# An antibody Fv against an Exiguobacterium monooxygenase

The target is a protein from Exiguobacterium annotated as an antibiotic biosynthesis monooxygenase. The site considered here combines helices with neighbouring strands, and its surface mixes hydrophobic side chains with polar and charged ones. The binder is an antibody Fv, made of a heavy chain (HC) and a light chain (LC) variable domain. None of its variants has been made or assayed, so all structures and binding effects are predictions.

Target sequence: MIQLIARIKAHPGQAEQLAHVIEGVILPSRAESGCLTYQAHRAKNDTHVFYFYEQWRDQKAFDDHVASAHYQTYRTDSANLVSDRSLTFLQDVSK

Starting design: VH: EVTLKESGPALVKPTQTLTLTCTFSGFDIRTKAVDAGWIRQPPGKALEWLANILGADKKSYNPSLKNRLTISKDTSKNQVVLTMTNMDPVDTATYYCARLFYGIFTVWGQGTMVTVSS VL: DIQMTQSPSSLSASVGDRVTITCLASEDIEGKLAWYQQKPGKAPKLLIYAADILQSGVPSRFSGSGSGTDYTLTISSLQPEDFATYYCQQYKSLPLTFGGGTKVEIK

In silico complex, binder last:
């Protein structure tokens, strides 16, 4: 299982447009056969910061997501809206 | 499938400016965001990061080569372009372009060898 | 700048051997480490990212481990096609930096 959290920060004044772009990638990502979890959230105390929490069945499923048309559209539409992005892979604490 | 190919001169004289292009195939960088970078490798030596371009225009450069490097996109030609000024024989290397994913170089071009000599 | 120290710089091994390559970061890189394989005359190929995640299509005999400053690439049973040079790379912070490489040669 591939499990990750991504943090995406909007440029000043771009947060609502970024939220709209992010909203468009959620349902197509959840529809992928290899998607176990796909959630997007906004930080309560910084309206410019967004988090994705994702679980993919295996490495192939994650690679297919990154190659997908909806992911590429999300990257294109968000390219000028994002000031910072980071990705952290996770493992369960309680195994 | 996305592929990348480097092109530029095989031979450059000392003090000249090198211009390298990275051409994308299977991907239109006008309508699709691309994160890309340049890496070089002197013969028999390790890899050295040169520059990144993220999204539309967020650029970063290796500080050891600061003021010598410029990275840009030429979307009309589907290319990422690297310019390096004041070339020296120590800059002789194979130059690679690569796609980035969060700082990871996921897809590499085949590289282009640049020799700097008189 | 984060310095990446790779060891050994070269090693000789036989087909079927277990091979271990180490990479030491000069400061905590939080698992943001990639491994690349490079065969002579070829571009590097991504093997592992996030210290221990195999890129799709990479054989399961390759594994990565480590945290903090200390990282390891292991080949559990060396194959003829694994004779290559291996590089680590940190992506915690700019400048992005590579290890000096480890050349794996046939004995």
């Amino acid at each position: 299982m591939i499990q990750l959290i991504a943090r995406i920060k909007a440029h000043p004044g771009q947060a609502e447009q970024l939220a709209h772009v992010i909203e468009g990638v959620i349902l197509p990502s959840r529809a992928e056969s290899g998607c176990l979890t796909y959630q997007a959230h906004r930080a309560k105390n910084d309206t410019h910061v967004f988090y994705f929490y994702e679980q993919w069945r295996d490495q192939k499923a994650f690679d297919d997501h990154v190659a997908s048309a909806h992911y590429q559209t999300y990257r294109t539409d968000s390219a000028n809206l994002v000031s910072d992005r980071s990705l952290t892979f996770l493992q369960d604490v309680s195994k | 499938e996305v592929t990348l190919k480097e092109s530029g001169p095989a031979l450059v004289k000392p003090t000249q400016t090198l211009t390298l292009t990275c051409t994308f195939s299977g991907f239109d960088i006008r309508t699709k965001a691309v994160d890309a970078g340049w890496i070089r490798q002197p013969p028999g030596k390790a890899l050295e990061w040169l520059a990144n371009i993220l999204g539309a225009d967020k650029k970063s450069y290796n500080p050891s080569l600061k003021n010598r490097l410029t990275i840009s996109k030429d979307t009309s030609k589907n290319q990422v372009v690297l310019t390096m000024t004041n070339m020296d024989p120590v800059d002789t290397a194979t130059y690679y372009c690569a796609r980035l994913f969060y700082g990871i170089f996921t897809v590499w071009g085949q590289g282009t060898m640049v020799t700097v000599s008189s | 700048d984060i310095q990446m120290t790779q060891s050994p710089s070269s090693l000789s091994a036989s087909v079927g051997d277990r091979v271990t390559i180490t990479c030491l970061a000069s400061e905590d890189i939080e698992g943001k480490l990639a491994w690349y394989q490079q065969k002579p005359g070829k571009a590097p190929k991504l093997l592992i990212y996030a210290a221990d995640i195999l890129q799709s299509g990479v054989p399961s005999r390759f594994s990565g481990s480590g945290s903090g400053t200390d990282y390891t690439l292991t080949i559990s049973s060396l194959q003829p096609e694994d004779f290559a040079t291996y590089y680590c790379q940190q992506y915690k912070s700019l400048p992005l930096t590579f290890g000096g490489g480890t050349k794996v040669e046939i004995k």

Residues are numbered sequentially along each chain, without an antibody numbering scheme. Binder residues carry the prefix HC or LC, and the rest belong to the target.

In the starting complex, HC A33 and HC D35 meet the helix bearing R75 and T76. HC F101 lies against F62, V66 and L87, while HC Y102 follows the strand from R85 to L87. The light chain covers Q59, D63 and F89. Each round applies one or two substitutions to the best design so far and is judged against that design.

## The heavy chain along the Q72–N80 helix

Round 1 introduces HC K32Y + LC K92D, and predicted binding is stronger. In CDR-H1, the original lysine only grazes Q72 and T76, whereas the tyrosine rests against Q72. An aromatic ring offers a glutamine a broad, rigid surface, which may account for the gain. LC position 92, in CDR-L3, has no lasting target contact with either residue, but its contribution cannot be separated out. Both substitutions are carried forward.

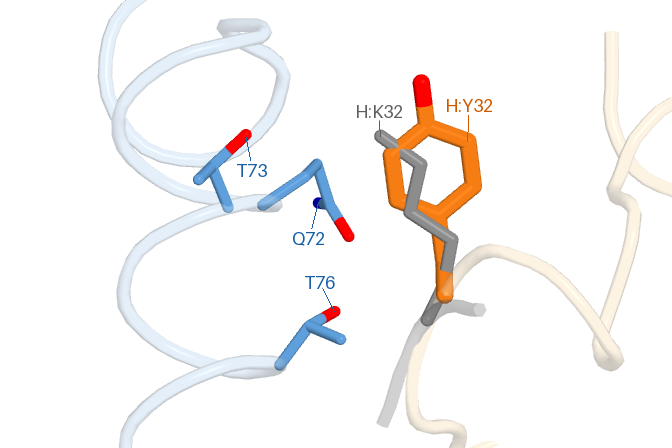
HC K32Y is shown with the old side chain in gray, the new one in orange, and target residues Q72, T73 and T76 in blue. Here and below, any dashes link polar atoms that lie close in one sampled model; a bond that most other predictions lack is treated as absent in the text.

With HC A56G in round 2, the design is far more likely to bind, by the model, and becomes the best design so far. This CDR-H2 position makes only glancing contact with A79 and N80 both before and after, so the contacts do not explain the gain. Glycine may allow a backbone conformation that is strained with alanine.

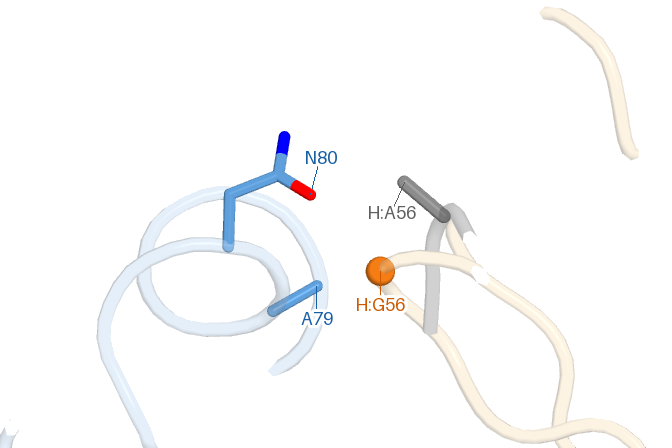
HC A56G is shown beside target residues A79 and N80.

Round 3 makes the adjacent substitution HC G55A, which weakens predicted binding and is not kept. The glycine brushes A79, and the alanine brushes both R75 and A79. Nearby, HC A33 shifts its packing from T76 to R75, while new hydrogen bonds link HC T31 to T76, through backbone, and HC Y102 to R85. The added methyl group may nudge the heavy chain into a poorer fit despite those bonds.

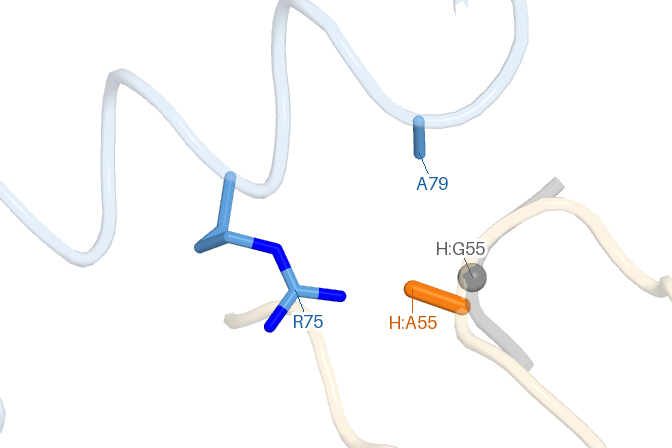
HC G55A is shown with target residues R75 and A79.

In round 4, HC A33L makes predicted binding much weaker. The CDR-H1 alanine sits against T76 and forms a backbone hydrogen bond with it. Leucine preserves both interactions and also reaches A79, so no lost contact accounts for the result. A plausible reading is that a backbone held this close to the helix leaves little room for a large side chain. Alanine stays.

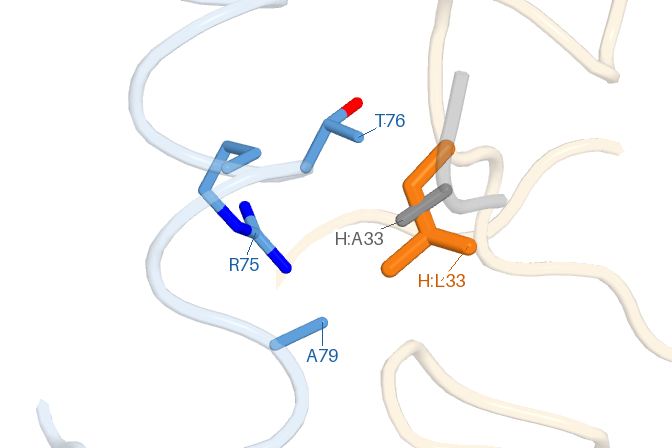
HC A33L appears alongside target residues R75, T76 and A79.

## The hydrophobic surface and its borders

Round 5 combines HC Y32H + LC I53Y, and the variant is less likely to bind, by the model. Histidine only skims Q72 and T76, giving up the tyrosine's close contact with Q72. In CDR-L2, the new tyrosine lies against I2 and F89, as the isoleucine does. The visible loss is thus on the heavy chain, though either substitution could be responsible, and neither is retained.

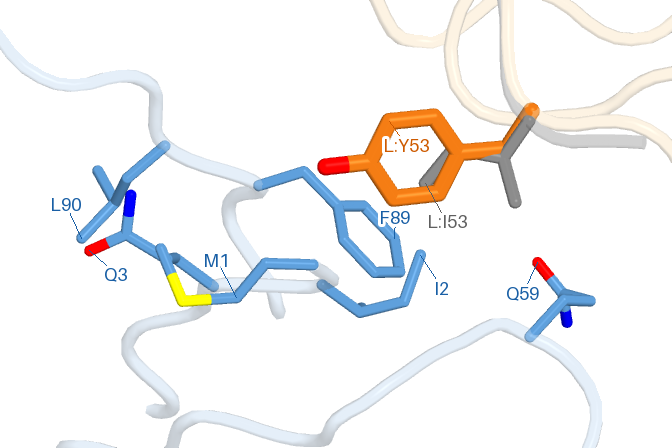
LC I53Y is shown among target residues M1, I2, Q3, Q59, F89 and L90.

HC F101L + LC I53L, in round 6, gives much weaker predicted binding and is set aside. The CDR-H3 phenylalanine spans the hydrophobic patch of F62, V66 and L87, but leucine makes only faint contact with V66, Y71 and R75. At LC position 53, leucine keeps F89 and loses I2. Both replacements are still hydrophobic, which suggests that reach and shape matter at one or both positions.

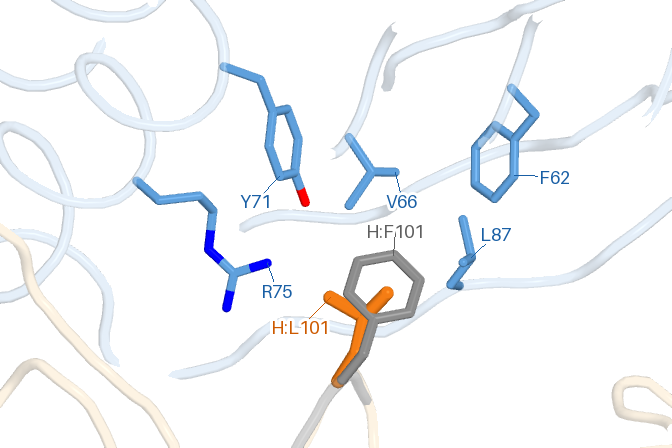
HC F101L is shown with target residues F62, V66, Y71, R75 and L87.

Round 7 pairs HC G55A + LC Q55K, and predicted binding is weaker. This time the alanine settles against A79. In CDR-L2, lysine remains at the fringe of Q59 and D63, like the glutamine it replaces, and forms no salt bridge with the aspartate. LC Y49 also loses its hydrogen bond to Q59. Because HC G55A is unfavorable alone, the lysine's own effect is unclear. The pair is dropped.

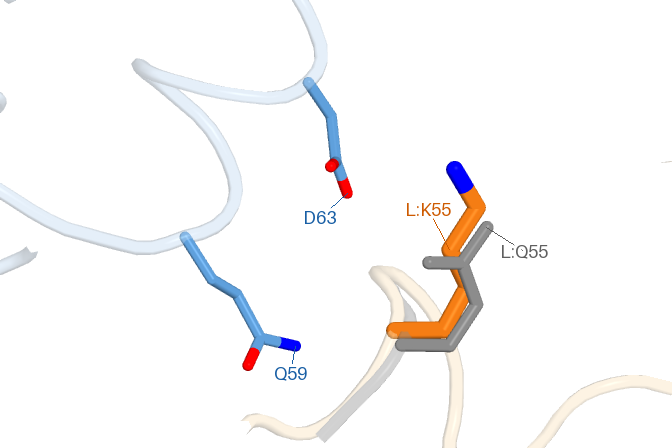
LC Q55K appears near target residues Q59 and D63.

In round 8, HC G55I leaves the design far less likely to bind, by the model. Isoleucine presses against R75, T76 and A79, where glycine scarcely reaches A79. HC A33 moves its backbone hydrogen bond from T76 to Q72 and its packing from T76 to R75, and HC Y102 gains a hydrogen bond to R85. The penalty grows from alanine to isoleucine, consistent with bulk here displacing CDR-H1 along the helix. Glycine remains.

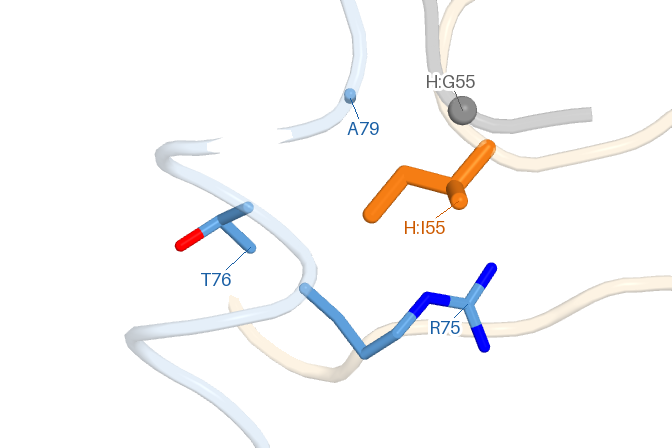
HC G55I is shown against target residues R75, T76 and A79.

## The light chain around Q59 and F89

Round 9 brings LC Y49S + LC S56Y, and predicted binding is far weaker. In the best design so far, the framework residue LC Y49 lies against Q59 and F89 and hydrogen-bonds to Q59, while LC S56 in CDR-L2 hydrogen-bonds to D63. The variant cannot be placed reliably on the target, so its contacts are unknown and neither substitution can be singled out. Both are discarded.

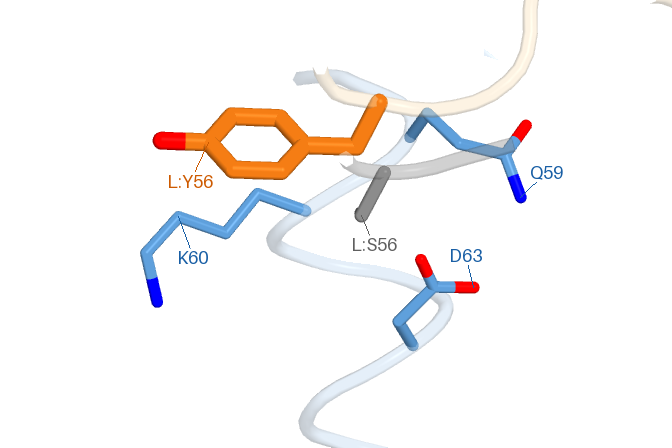
LC S56Y is shown with target residues Q59, K60 and D63.

With LC K32E + LC Y49E in round 10, the Fv is much less likely to bind, by the model, and the pair is not kept. The CDR-L1 lysine has only a marginal contact with L87, and the tyrosine meets Q59 and F89. Again, no dependable arrangement of the complex emerges. Added negative charge may be poorly suited to a surface bearing L87, F89 and the acidic D63, but that is an inference from chemistry alone.

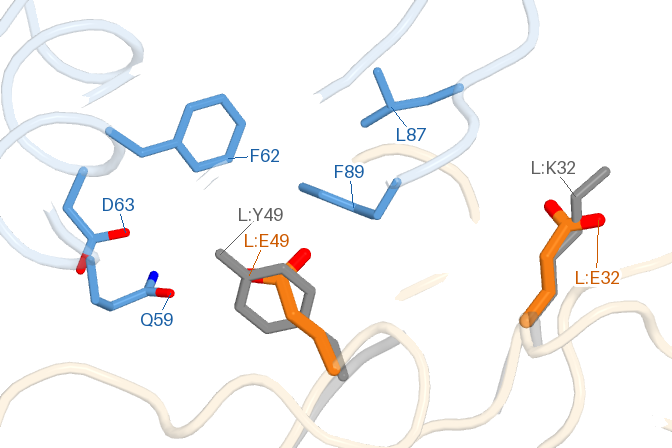
LC K32E + LC Y49E is laid onto the earlier design's pose, with target residues Q59, F62, D63, L87 and F89.

Round 11 makes the single substitution LC Y49V, and predicted binding is stronger. Valine gives up the hydrogen bond and packing with Q59 and retains only a light touch on F89, so the contacts do not explain the improvement. A compact hydrophobic residue may let the surrounding loops sit more comfortably. The result also suggests that rounds 9 and 10 suffer from the particular replacements, or from their partner substitutions, more than from the absence of tyrosine. LC V49 is carried forward.

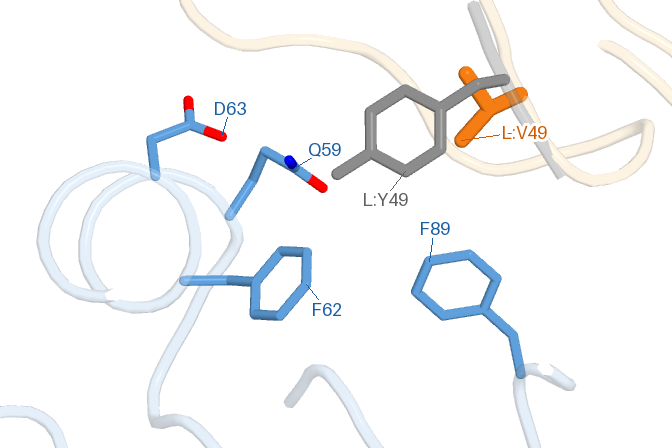
LC Y49V is shown among target residues Q59, F62, D63 and F89.

## The R85–L87 strand and the nearby helices

HC Y102A, in round 12, weakens predicted binding greatly. The CDR-H3 tyrosine lies along R85, S86 and L87, and with alanine the model finds no trustworthy placement for the Fv. A methyl group cannot cover a stretch of strand as a ring does. Since nothing else is changed, this side chain appears to be an anchor of the interface, and it stays.

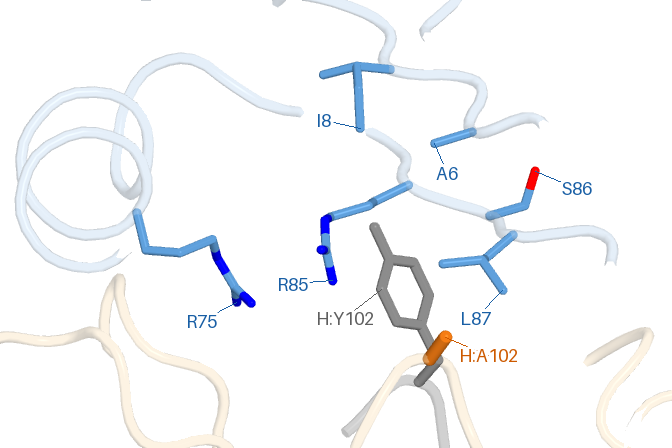
HC Y102A is shown with target residues A6, I8, R75, R85, S86 and L87.

Round 13 joins HC A33I + LC S56M, giving a variant far less likely to bind, by the model. Isoleucine contacts R75 and A79 but loses alanine's packing and backbone hydrogen bond with T76. Methionine trades the serine's hydrogen bond to D63 for contact with Q59 and K60. Elsewhere, HC F27 comes away from Q72 and HC Y102 gains a hydrogen bond to R85. Crowding at HC position 33 would agree with round 4, although the light chain change may also contribute. Neither is adopted.

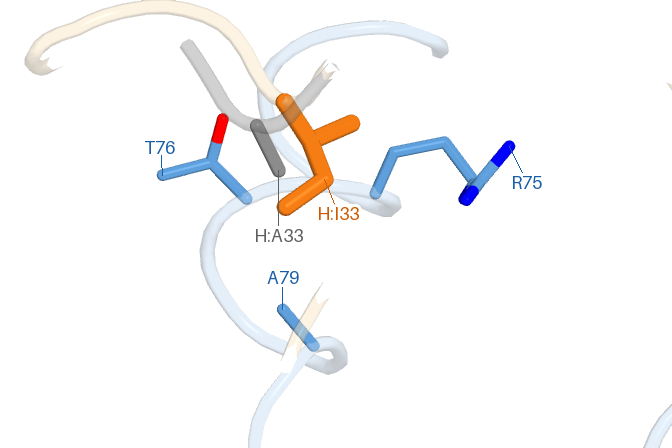
HC A33I appears beside target residues R75, T76 and A79.

For HC D35V + LC S56A in round 14, predicted binding is much weaker, and the best design so far stands. The CDR-H1 aspartate forms a salt bridge with R75, and the serine hydroxyl bonds to D63. Neither nonpolar replacement can supply such an interaction, and the variant's position on the target is too uncertain to read. At least one of these polar pairings probably matters.

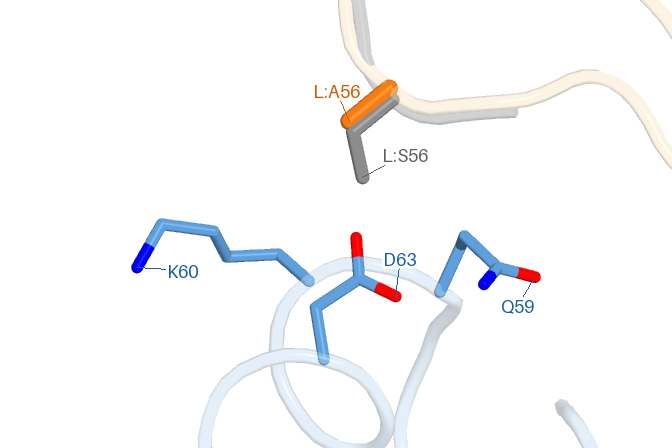
LC S56A is laid onto the earlier design's pose, near target residues Q59, K60 and D63.

Round 15 applies HC F27Q + LC S56F, and the design is much less likely to bind, by the model. In CDR-H1, glutamine only grazes Q72, against which the original ring rests. On the light chain, phenylalanine loses the hydrogen bond to D63 and makes little contact with either Q59 or D63. Each substitution removes an interaction, so the cost may be shared, and both are rejected.

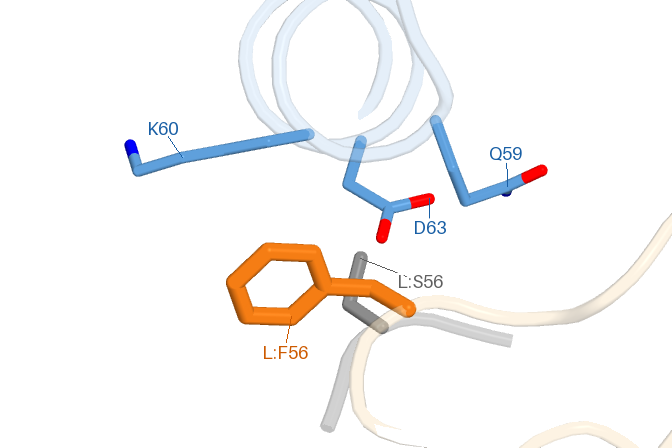
LC S56F is shown with target residues Q59, K60 and D63.

## The interface as a whole

The best design overall is that of round 11, which carries HC K32Y + HC A56G + LC Y49V + LC K92D. Its predicted binding is far stronger than that of the start, and its interface is modelled with confidence.

Final design: VH: EVTLKESGPALVKPTQTLTLTCTFSGFDIRTYAVDAGWIRQPPGKALEWLANILGGDKKSYNPSLKNRLTISKDTSKNQVVLTMTNMDPVDTATYYCARLFYGIFTVWGQGTMVTVSS VL: DIQMTQSPSSLSASVGDRVTITCLASEDIEGKLAWYQQKPGKAPKLLIVAADILQSGVPSRFSGSGSGTDYTLTISSLQPEDFATYYCQQYDSLPLTFGGGTKVEIK

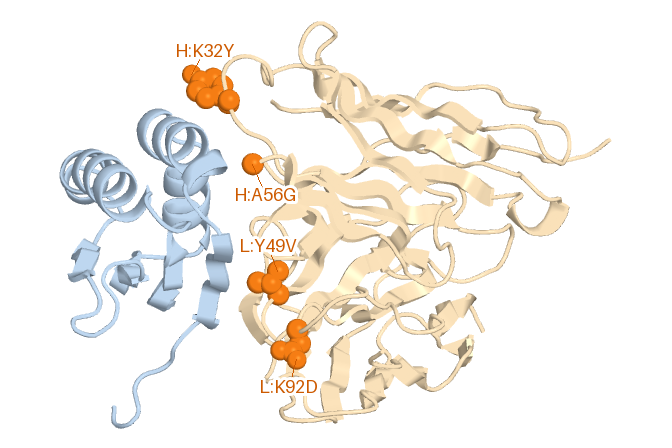
The whole final complex is shown with the target in pale blue, the binder in pale orange, and the side chains that differ from the start as orange spheres.

The predictions favor aromatic side chains in CDR-H3, with HC Y102 along R85–L87 and HC F101 over F62, V66 and L87. Around them, they favor the rings of HC F27 and HC Y32 against Q72, an acidic HC D35 opposite R75, a hydrophobic LC I53 on F89, and the small hydroxyl side chain of LC S56 beside D63. Of these, only HC Y102 is isolated by a single substitution, and the others rest on paired changes.

Near T76 and A79, the predictions favor very small residues: alanine at HC position 33 and glycine at HC positions 55 and 56. At LC position 49 they prefer valine to tyrosine, while serine and glutamate appear only in unfavorable pairs. The changes to avoid are trimming the CDR-H3 rings, removing the polar partners of R75 and D63, and enlarging the small heavy chain residues that face the helix, even when the larger side chain adds contacts.